Q: The target is a type II toxin-antitoxin system mRNA interferase toxin of the RelE/StbE family, from the Parcubacteria group, possibly just one domain of it. Its sequence is: MKIFQSNKFERSLKKLPRHTIEKAIERIFLFEQNPFDRRLDTHKLHGKLKNLWSFSVIDRIRVLFEFDKSDVILLDIGDHDLYR

The starting binder is a nanobody, numbered sequentially along its chain: QVQLVESGGGLVQAGGSLRLSCAVSGRTSSNYKMGWFRQAPGKEREFVAGIIWSLGITYVADSAKGRFTISRDNAKNSVYLQMDSLKPEDTALYYCAAQDSSRYSLFNFGGPYEYWGQGTQVTVSS

In silico complex, binder last:
């Protein structure tokens, strides 16, 4: 499984506090090992975002992503505004 | 045309320390992730520690957390793995690896690496 990131993901990640960035990197490592590890709370989104997924980082911070065949594209990271 | 050369391996007694170095040449940007991996005979290669060069952000695998530290030296274009409290189970061939941002995520330390060194042997005797 290859993981790619969008420019939006990179920009959003860099705006986060350092400890949140470090946690995000830890969670991406865990995600690569097992995308459905219970600690990630990975789930598919509904409605207008029905082909997108998210997983947990810390507190309200999540990663928005999509599957591209067997690969993954990290789309954004943030809190509630992530879905807007 | 990135080239990686590891050094600093050797024989050490359990509880001892070693510092591995990875000299980097041919790099054209600061947008690299660097990693240390190890492979013991009959085992799969495993991630040990990584660093995002431009941000200085590091991650150490659970098996080495608290014992190993990864760092970089911009002036020498080098990455270091400081290994303390070594155990016989740390015995392995240690590889340095690099990946630029143009092809894969920099924030996935377990992901693919395009450039690999030849490895340096670390042997920890009991």
């Amino acid at each position: 499984m290859k993981i790619f990131q969008s420019n939006k993901f990179e920009r959003s990640l860099k705006k986060l506090p350092r400890h949140t960035i470090e946690k995000a990197i830890e969670r991406i490592f865990l995600f690569e090992q097992n995308p459905f590890d219970r600690r990630l709370d990975t789930h598919k989104l509904h409605g207008k975002l029905k082909n997108l997924w998210s997983f947990s980082v810390i507190d309200r911070i999540r990663v928005l992503f999509e599957f591209d065949k067997s690969d993954v594209i990290l789309l954004d990271i943030g809190d509630h505004d992530l879905y807007r | 045309q990135v080239q990686l050369v590891e050094s600093g391996g050797g024989l050490v007694q359990a509880g001892g320390s070693l510092r591995l170095s990875c000299a980097v040449s041919g790099r054209t940007s600061s947008n690299y992730k660097m990693g240390w991996f190890r492979q013991a005979p009959g085992k799969e290669r495993e991630f040990v520690a990584g660093i995002i060069w431009s941000l200085g952000i590091t991650y150490v695998a659970d098996s080495a957390k608290g014992r190993f530290t990864i760092s970089r030296d911009n002036a020498k274009n080098s990455v270091y793995l400081q290994m303390d409290s070594l155990k016989p189970e740390d015995t392995a061939l240690y590889y340095c690896a690099a990946q630029d941002s143009s092809r894969y995520s920099l924030f996935n330390f377990g992901g693919p690496y395009e450039y690999w060194g030849q490895g340096t042997q670390v042997t920890v005797s009991s």

How does it sit on the target?

A: All structures and changes in binding here are predicted, not measured. The binder's I57 and Y59 in CDR2, with framework F47, lie against a target helix at I21, I25, E26 and F29. In CDR3, Y104 rests on the target's K2 and F4, while S105 forms hydrogen bonds with the backbone of strand residue I3 and with Q5. The binder's F107 contacts the target's L13 and I25, and its G110 and G111 make backbone hydrogen bonds to the target's E32.

Q: What does the substitution Y104G do in CDR3?

A: Predicted binding is unchanged. Without the ring, the binder only grazes the target's I3 and F4, and the pose shifts. It loses contacts with target F29 and a hydrogen bond to Q5, but gains contacts with L13, K14 and I25, which may compensate.

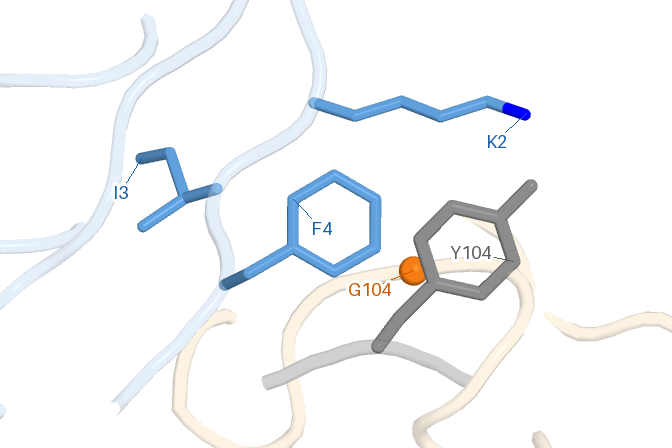
Y104G beside the target's K2, I3 and F4, with the old side chain gray, the new one orange and target residues blue. Only one of the repeated predictions is pictured each time, with dashes for its possible hydrogen bonds; the text follows the consensus of the predictions, so the two can differ.

Q: And Y104Q?

A: It ranks about the same. Glutamine replaces the ring with a flexible amide, but the model gives no reliable pose, so its contacts are unknown.

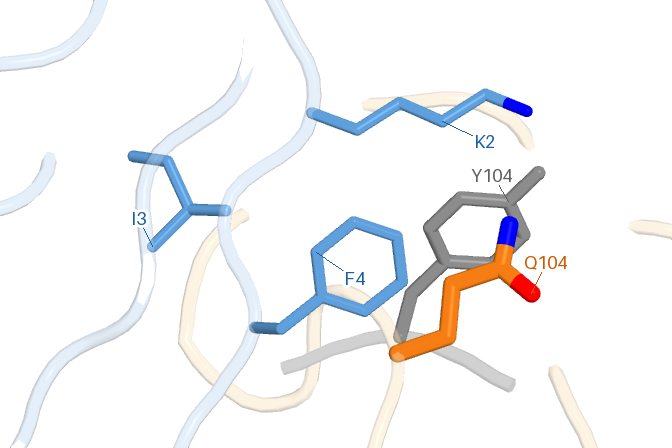
Y104Q with the target's K2, I3 and F4.

Q: What about I57L in CDR2?

A: The ranking hardly moves. Leucine keeps the size and hydrophobic character that plausibly suit the target's I21 and I25, though this complex is too uncertain to confirm those contacts.

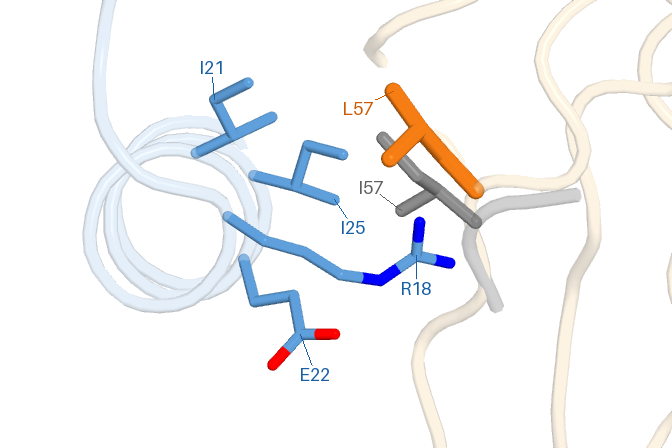
I57L with the target's R18, I21, E22 and I25.

Q: How do Y104W and L106N fare together in CDR3?

A: Predicted binding stays level. Tryptophan covers the target's K2 and F4 as tyrosine did, and asparagine, like leucine, only brushes Q5. The binder's I57, F107 and F109 gain contacts with the target's E22, E10 and F29 respectively, without evident benefit. The starting design remains the current lead.

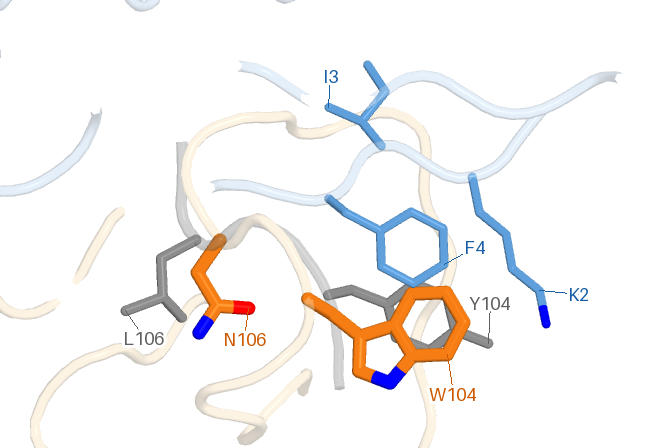
Y104W and L106N, shown with the target's K2, I3 and F4.

Q: What comes of S101H with F107E, also in CDR3?

A: The pair ranks worse, with no dependable pose. The binder's S101 had no stable target contact, whereas F107 lay against the target's L13 and I25. Putting a charge on that hydrophobic patch is a likely cost, but the two substitutions cannot be separated.

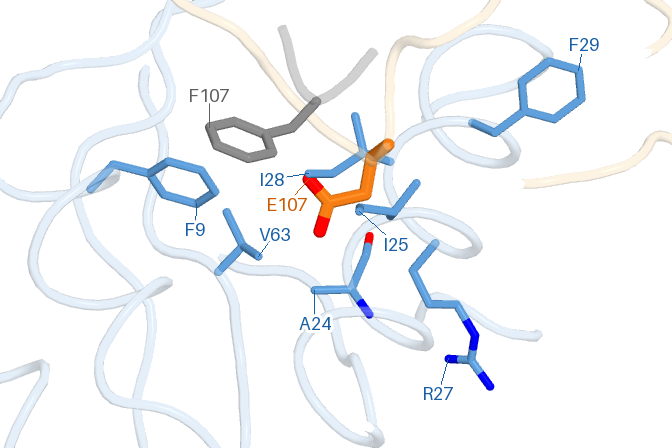
F107E laid onto the earlier design's pose, with target residues including F9, I25 and I28.

Q: What does I57E do?

A: Predicted binding is reduced. The pose is unresolved, but a carboxylate is presumably a poor partner for the target's I21 and I25, especially with acidic E22 nearby.

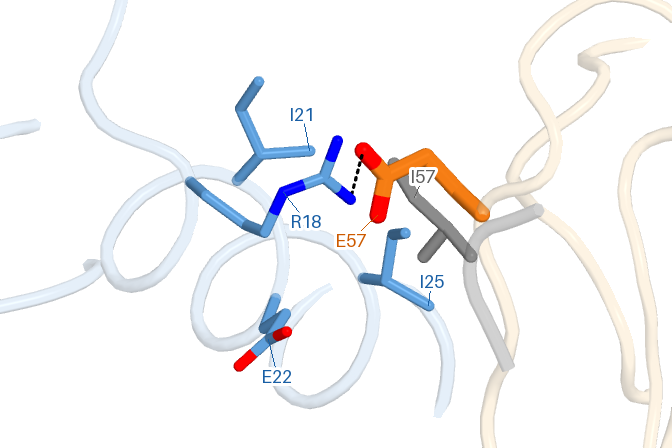
I57E with the target's R18, I21, E22 and I25.

Q: And L106I in CDR3?

A: It ranks far better and becomes the current lead. Isoleucine skims the target's Q5 just as leucine did. The binder's I57 gains target E22 and its F107 gains target E10, but both contacts also appeared with Y104W and L106N, so they do not explain the gain. Branching nearer the backbone might help hold the loop in shape.

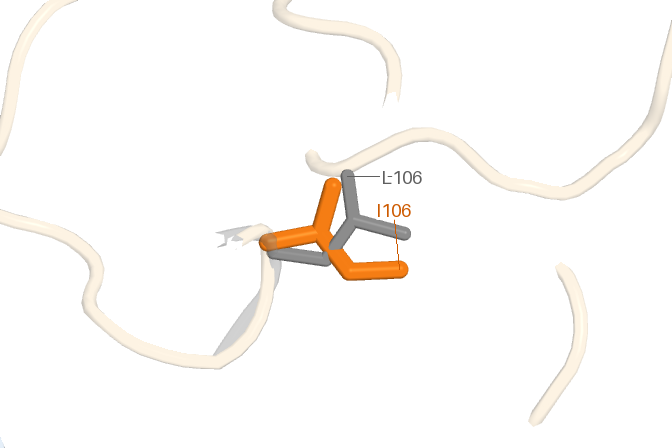
L106I, with no target residue close enough to be drawn.

Q: What happens when L55Q in CDR2 and G111K in CDR3 are added?

A: The modelled interaction gets weaker. Binder position 55 keeps its backbone hydrogen bond to the target's R18. Lysine loses glycine's backbone bond to the target's E32 and sits only loosely near M1 and E32. The binder's N108 and G110 also lose their bonds to E32, and F107 loses target F9, although N108 gains target I28. Disruption around E32 may be responsible, but neither substitution is isolated.

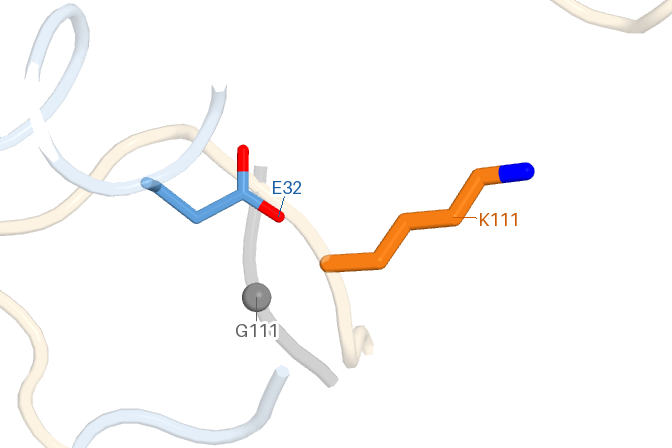
G111K with the target's E32.

Q: How about I57E with F107Q?

A: This ranks far worse and cannot be placed with confidence. In the current lead, I57 contacts the target's I21, E22 and I25, while F107 spans Q5, F9, E10, L13 and I25. Both hydrophobic side chains become polar, probably undermining that packing. I57E was already unfavorable alone, so glutamine's share is unclear.

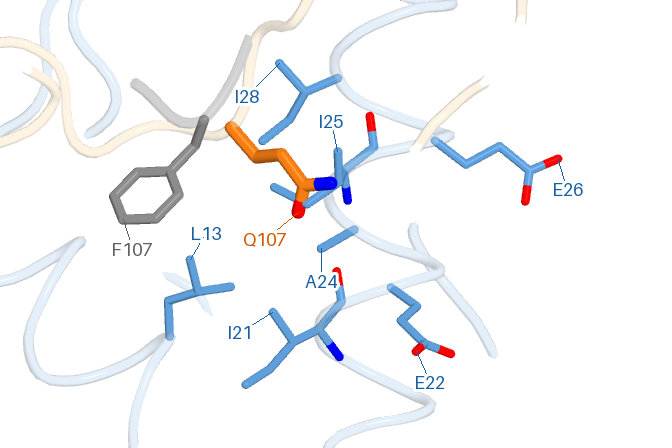
F107Q laid onto the earlier design's pose, with target residues including L13, I21 and I25.

Q: What does I57N give?

A: Predicted binding is reduced. Asparagine keeps the target's I25 but loses I21 and E22. The binder's G56 also loses its backbone bond to target R18, and F107 loses target I25, while L55 gains target K14. With leucine tolerated and both polar replacements worse, position 57 seems to need a hydrophobic side chain.

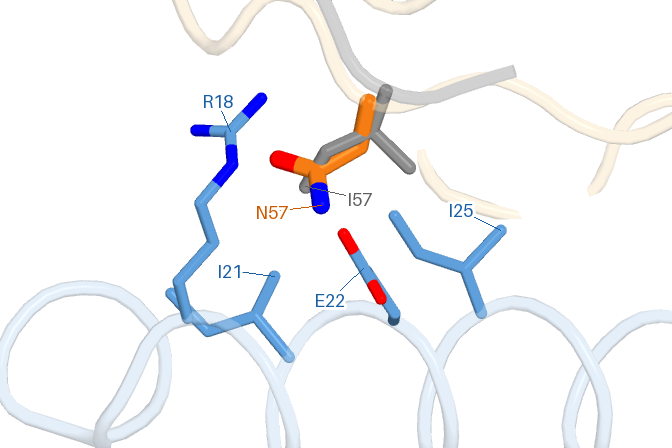
I57N with the target's R18, I21, E22 and I25.

Q: And S101A together with F107Y?

A: The modelled interaction gets stronger, and both are carried forward in the current lead, alongside L106I. Tyrosine keeps the ring's contacts with the target's Q5, F9, E10, L13 and I25 and adds a hydrogen bond to E10. Alanine, like serine, makes no lasting target contact. The new bond is a plausible explanation, though an indirect effect of S101A cannot be excluded.

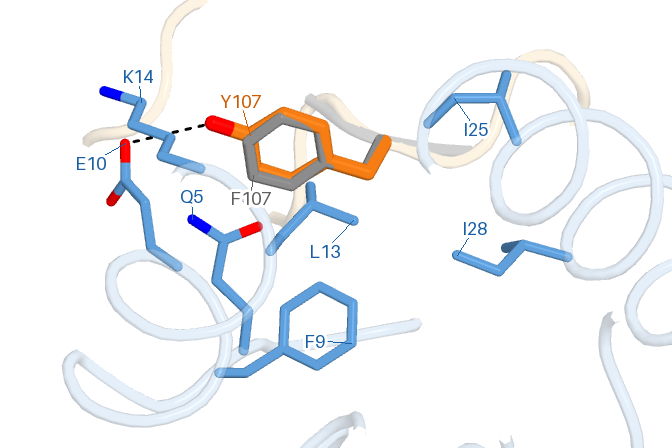
F107Y with target residues including F9, E10, L13 and I25.

Q: What about Y107R?

A: It ranks far worse, and no trustworthy pose emerges. Arginine could in principle pair with the target's E10, but it gives up the ring that covered F9, L13 and I25. Every design lacking an aromatic residue here has ranked worse, suggesting that this packing matters.

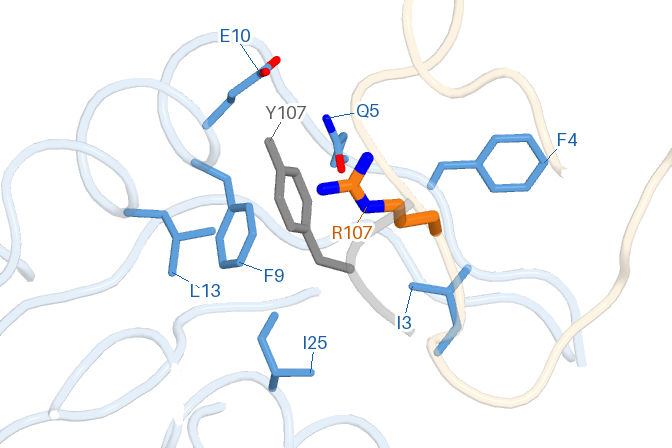
Y107R laid onto the earlier design's pose, with target residues including F9, E10, L13 and I25.

Q: How does G111S fare in CDR3?

A: Predicted binding is essentially unchanged, and the current lead stays. Serine loses the backbone bond to the target's E32 and only grazes M1 and E32. That bond alone therefore seems dispensable, and its loss probably does not account for the result of L55Q with G111K.

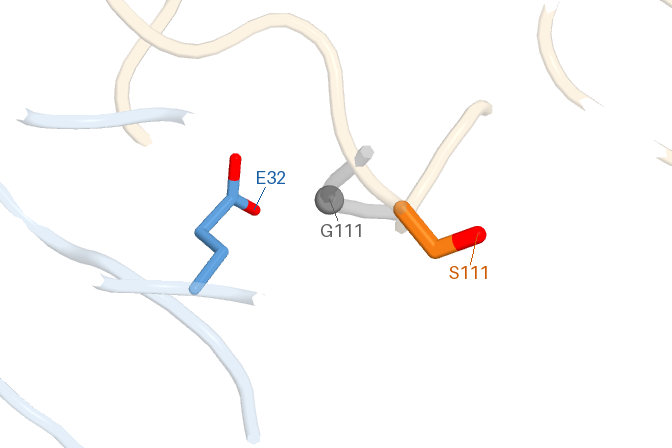
G111S with the target's E32.

Q: What does Y104H do?

A: It ranks worse. Histidine still rests on the target's K2 and F4, though the binder's P112 loses its contact with K2. Since even glycine was tolerated here in the starting design, the smaller ring is not a convincing explanation, and the cause remains unclear.

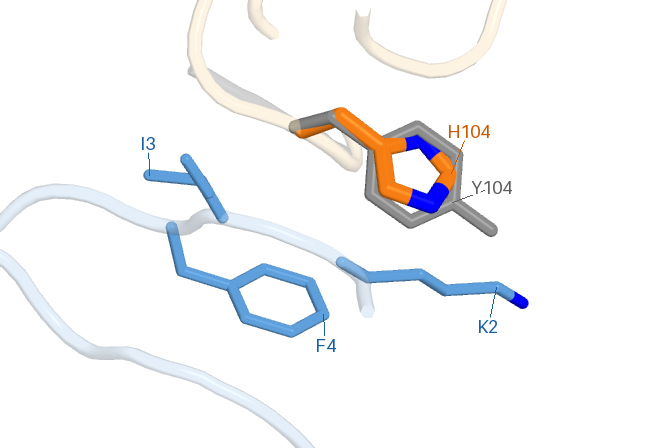
Y104H with the target's K2, I3 and F4.

Q: And Y59T in CDR2?

A: The modelled interaction holds steady, so the current lead is kept. Tyrosine lay against the target's E26 and F29, whereas the shorter threonine scarcely reaches F29. This packing apparently contributes little.

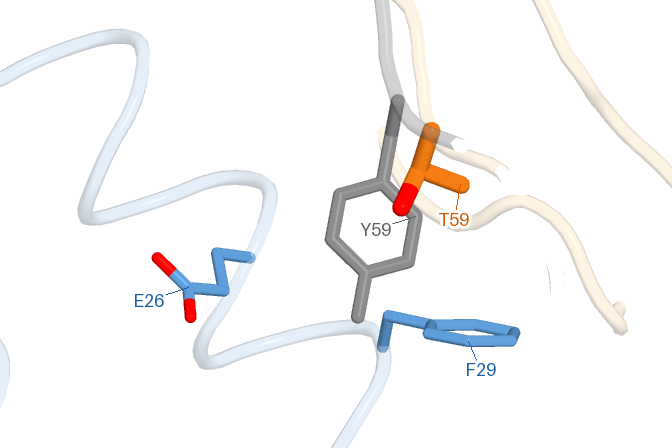
Y59T with the target's E26 and F29.

Q: What about G110E in CDR3?

A: Predicted binding is reduced. Glutamate keeps the backbone bond to the target's E32, adds packing against F29 and E32, and forms a hydrogen bond to Q33. The binder's I57 also gains target R18. The extra contacts do not explain a loss, but placing one acid beside another, or restricting a flexible glycine position, may outweigh them.

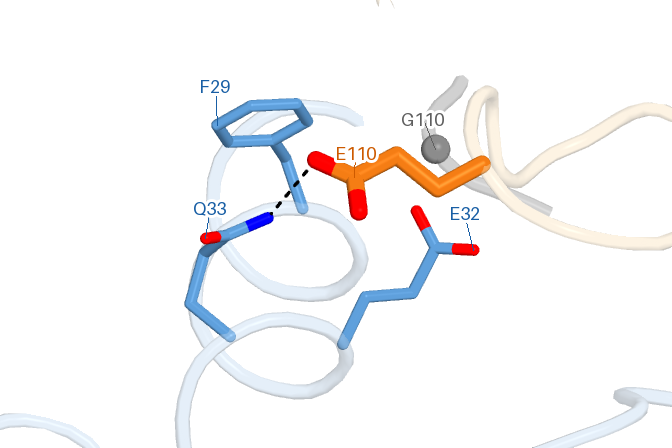
G110E with the target's F29, E32 and Q33.

Q: What does N108A do in CDR3?

A: Predicted binding is greatly improved, making this the current lead. Alanine keeps the contact with the target's I3 but gives up asparagine's packing and hydrogen bond with E32. The binder's F109 now bonds to E32 through its backbone, I57 gains target R18, and S105 loses target F4. A small nonpolar side chain may fit better against I3 and let the loop's backbone approach E32.

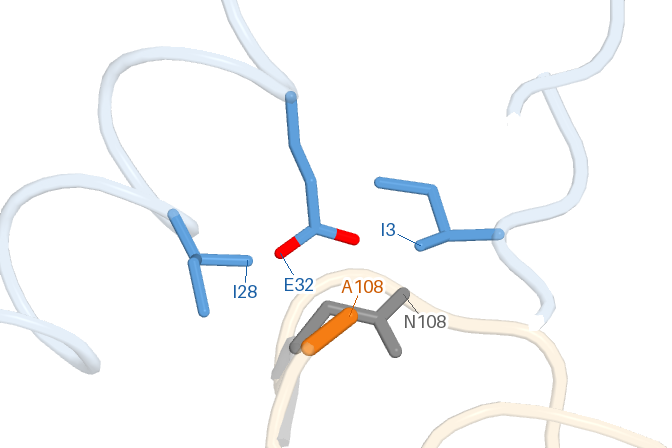
N108A with the target's I3, I28 and E32.

Q: Which design ranks best overall?

A: The one carrying S101A, L106I, F107Y and N108A ranks far better than the start and has a confidently predicted interface. Its sequence is: QVQLVESGGGLVQAGGSLRLSCAVSGRTSSNYKMGWFRQAPGKEREFVAGIIWSLGITYVADSAKGRFTISRDNAKNSVYLQMDSLKPEDTALYYCAAQDASRYSIYAFGGPYEYWGQGTQVTVSS

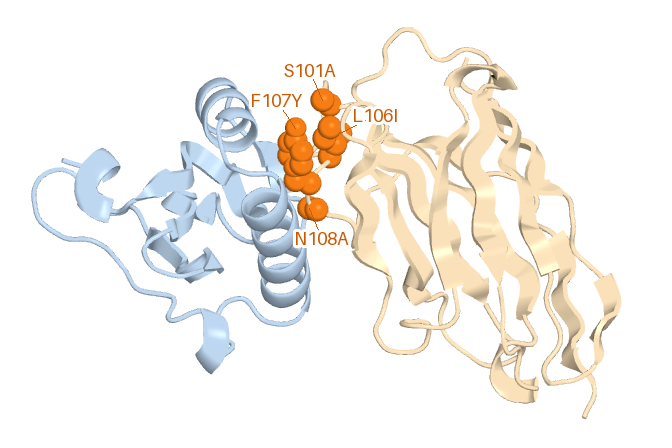
The whole final complex, with the target pale blue, the binder pale orange and side chains that differ from the start as orange spheres.

Q: So what does this target want from a binder?

A: The predictions favor hydrophobic cover around the target's I25: isoleucine or leucine at binder position 57, and an aromatic ring at 107, where tyrosine can also bond to the target's E10. They favor alanine over asparagine at 108, and isoleucine over leucine at 106, although 106 hardly meets the target.

Backbone hydrogen bonds surround this core, from the binder's L55 and G56 to target R18, from S105 to target I3, and from residues 109 to 111 to target E32. Binder position 59 tolerates threonine, 111 tolerates serine, and 104 accepts several replacements, though histidine ranks worse.

The predictions argue against polar or charged residues at 57, charged or amide side chains in place of the ring at 107, and glutamate at 110, even though it adds contacts.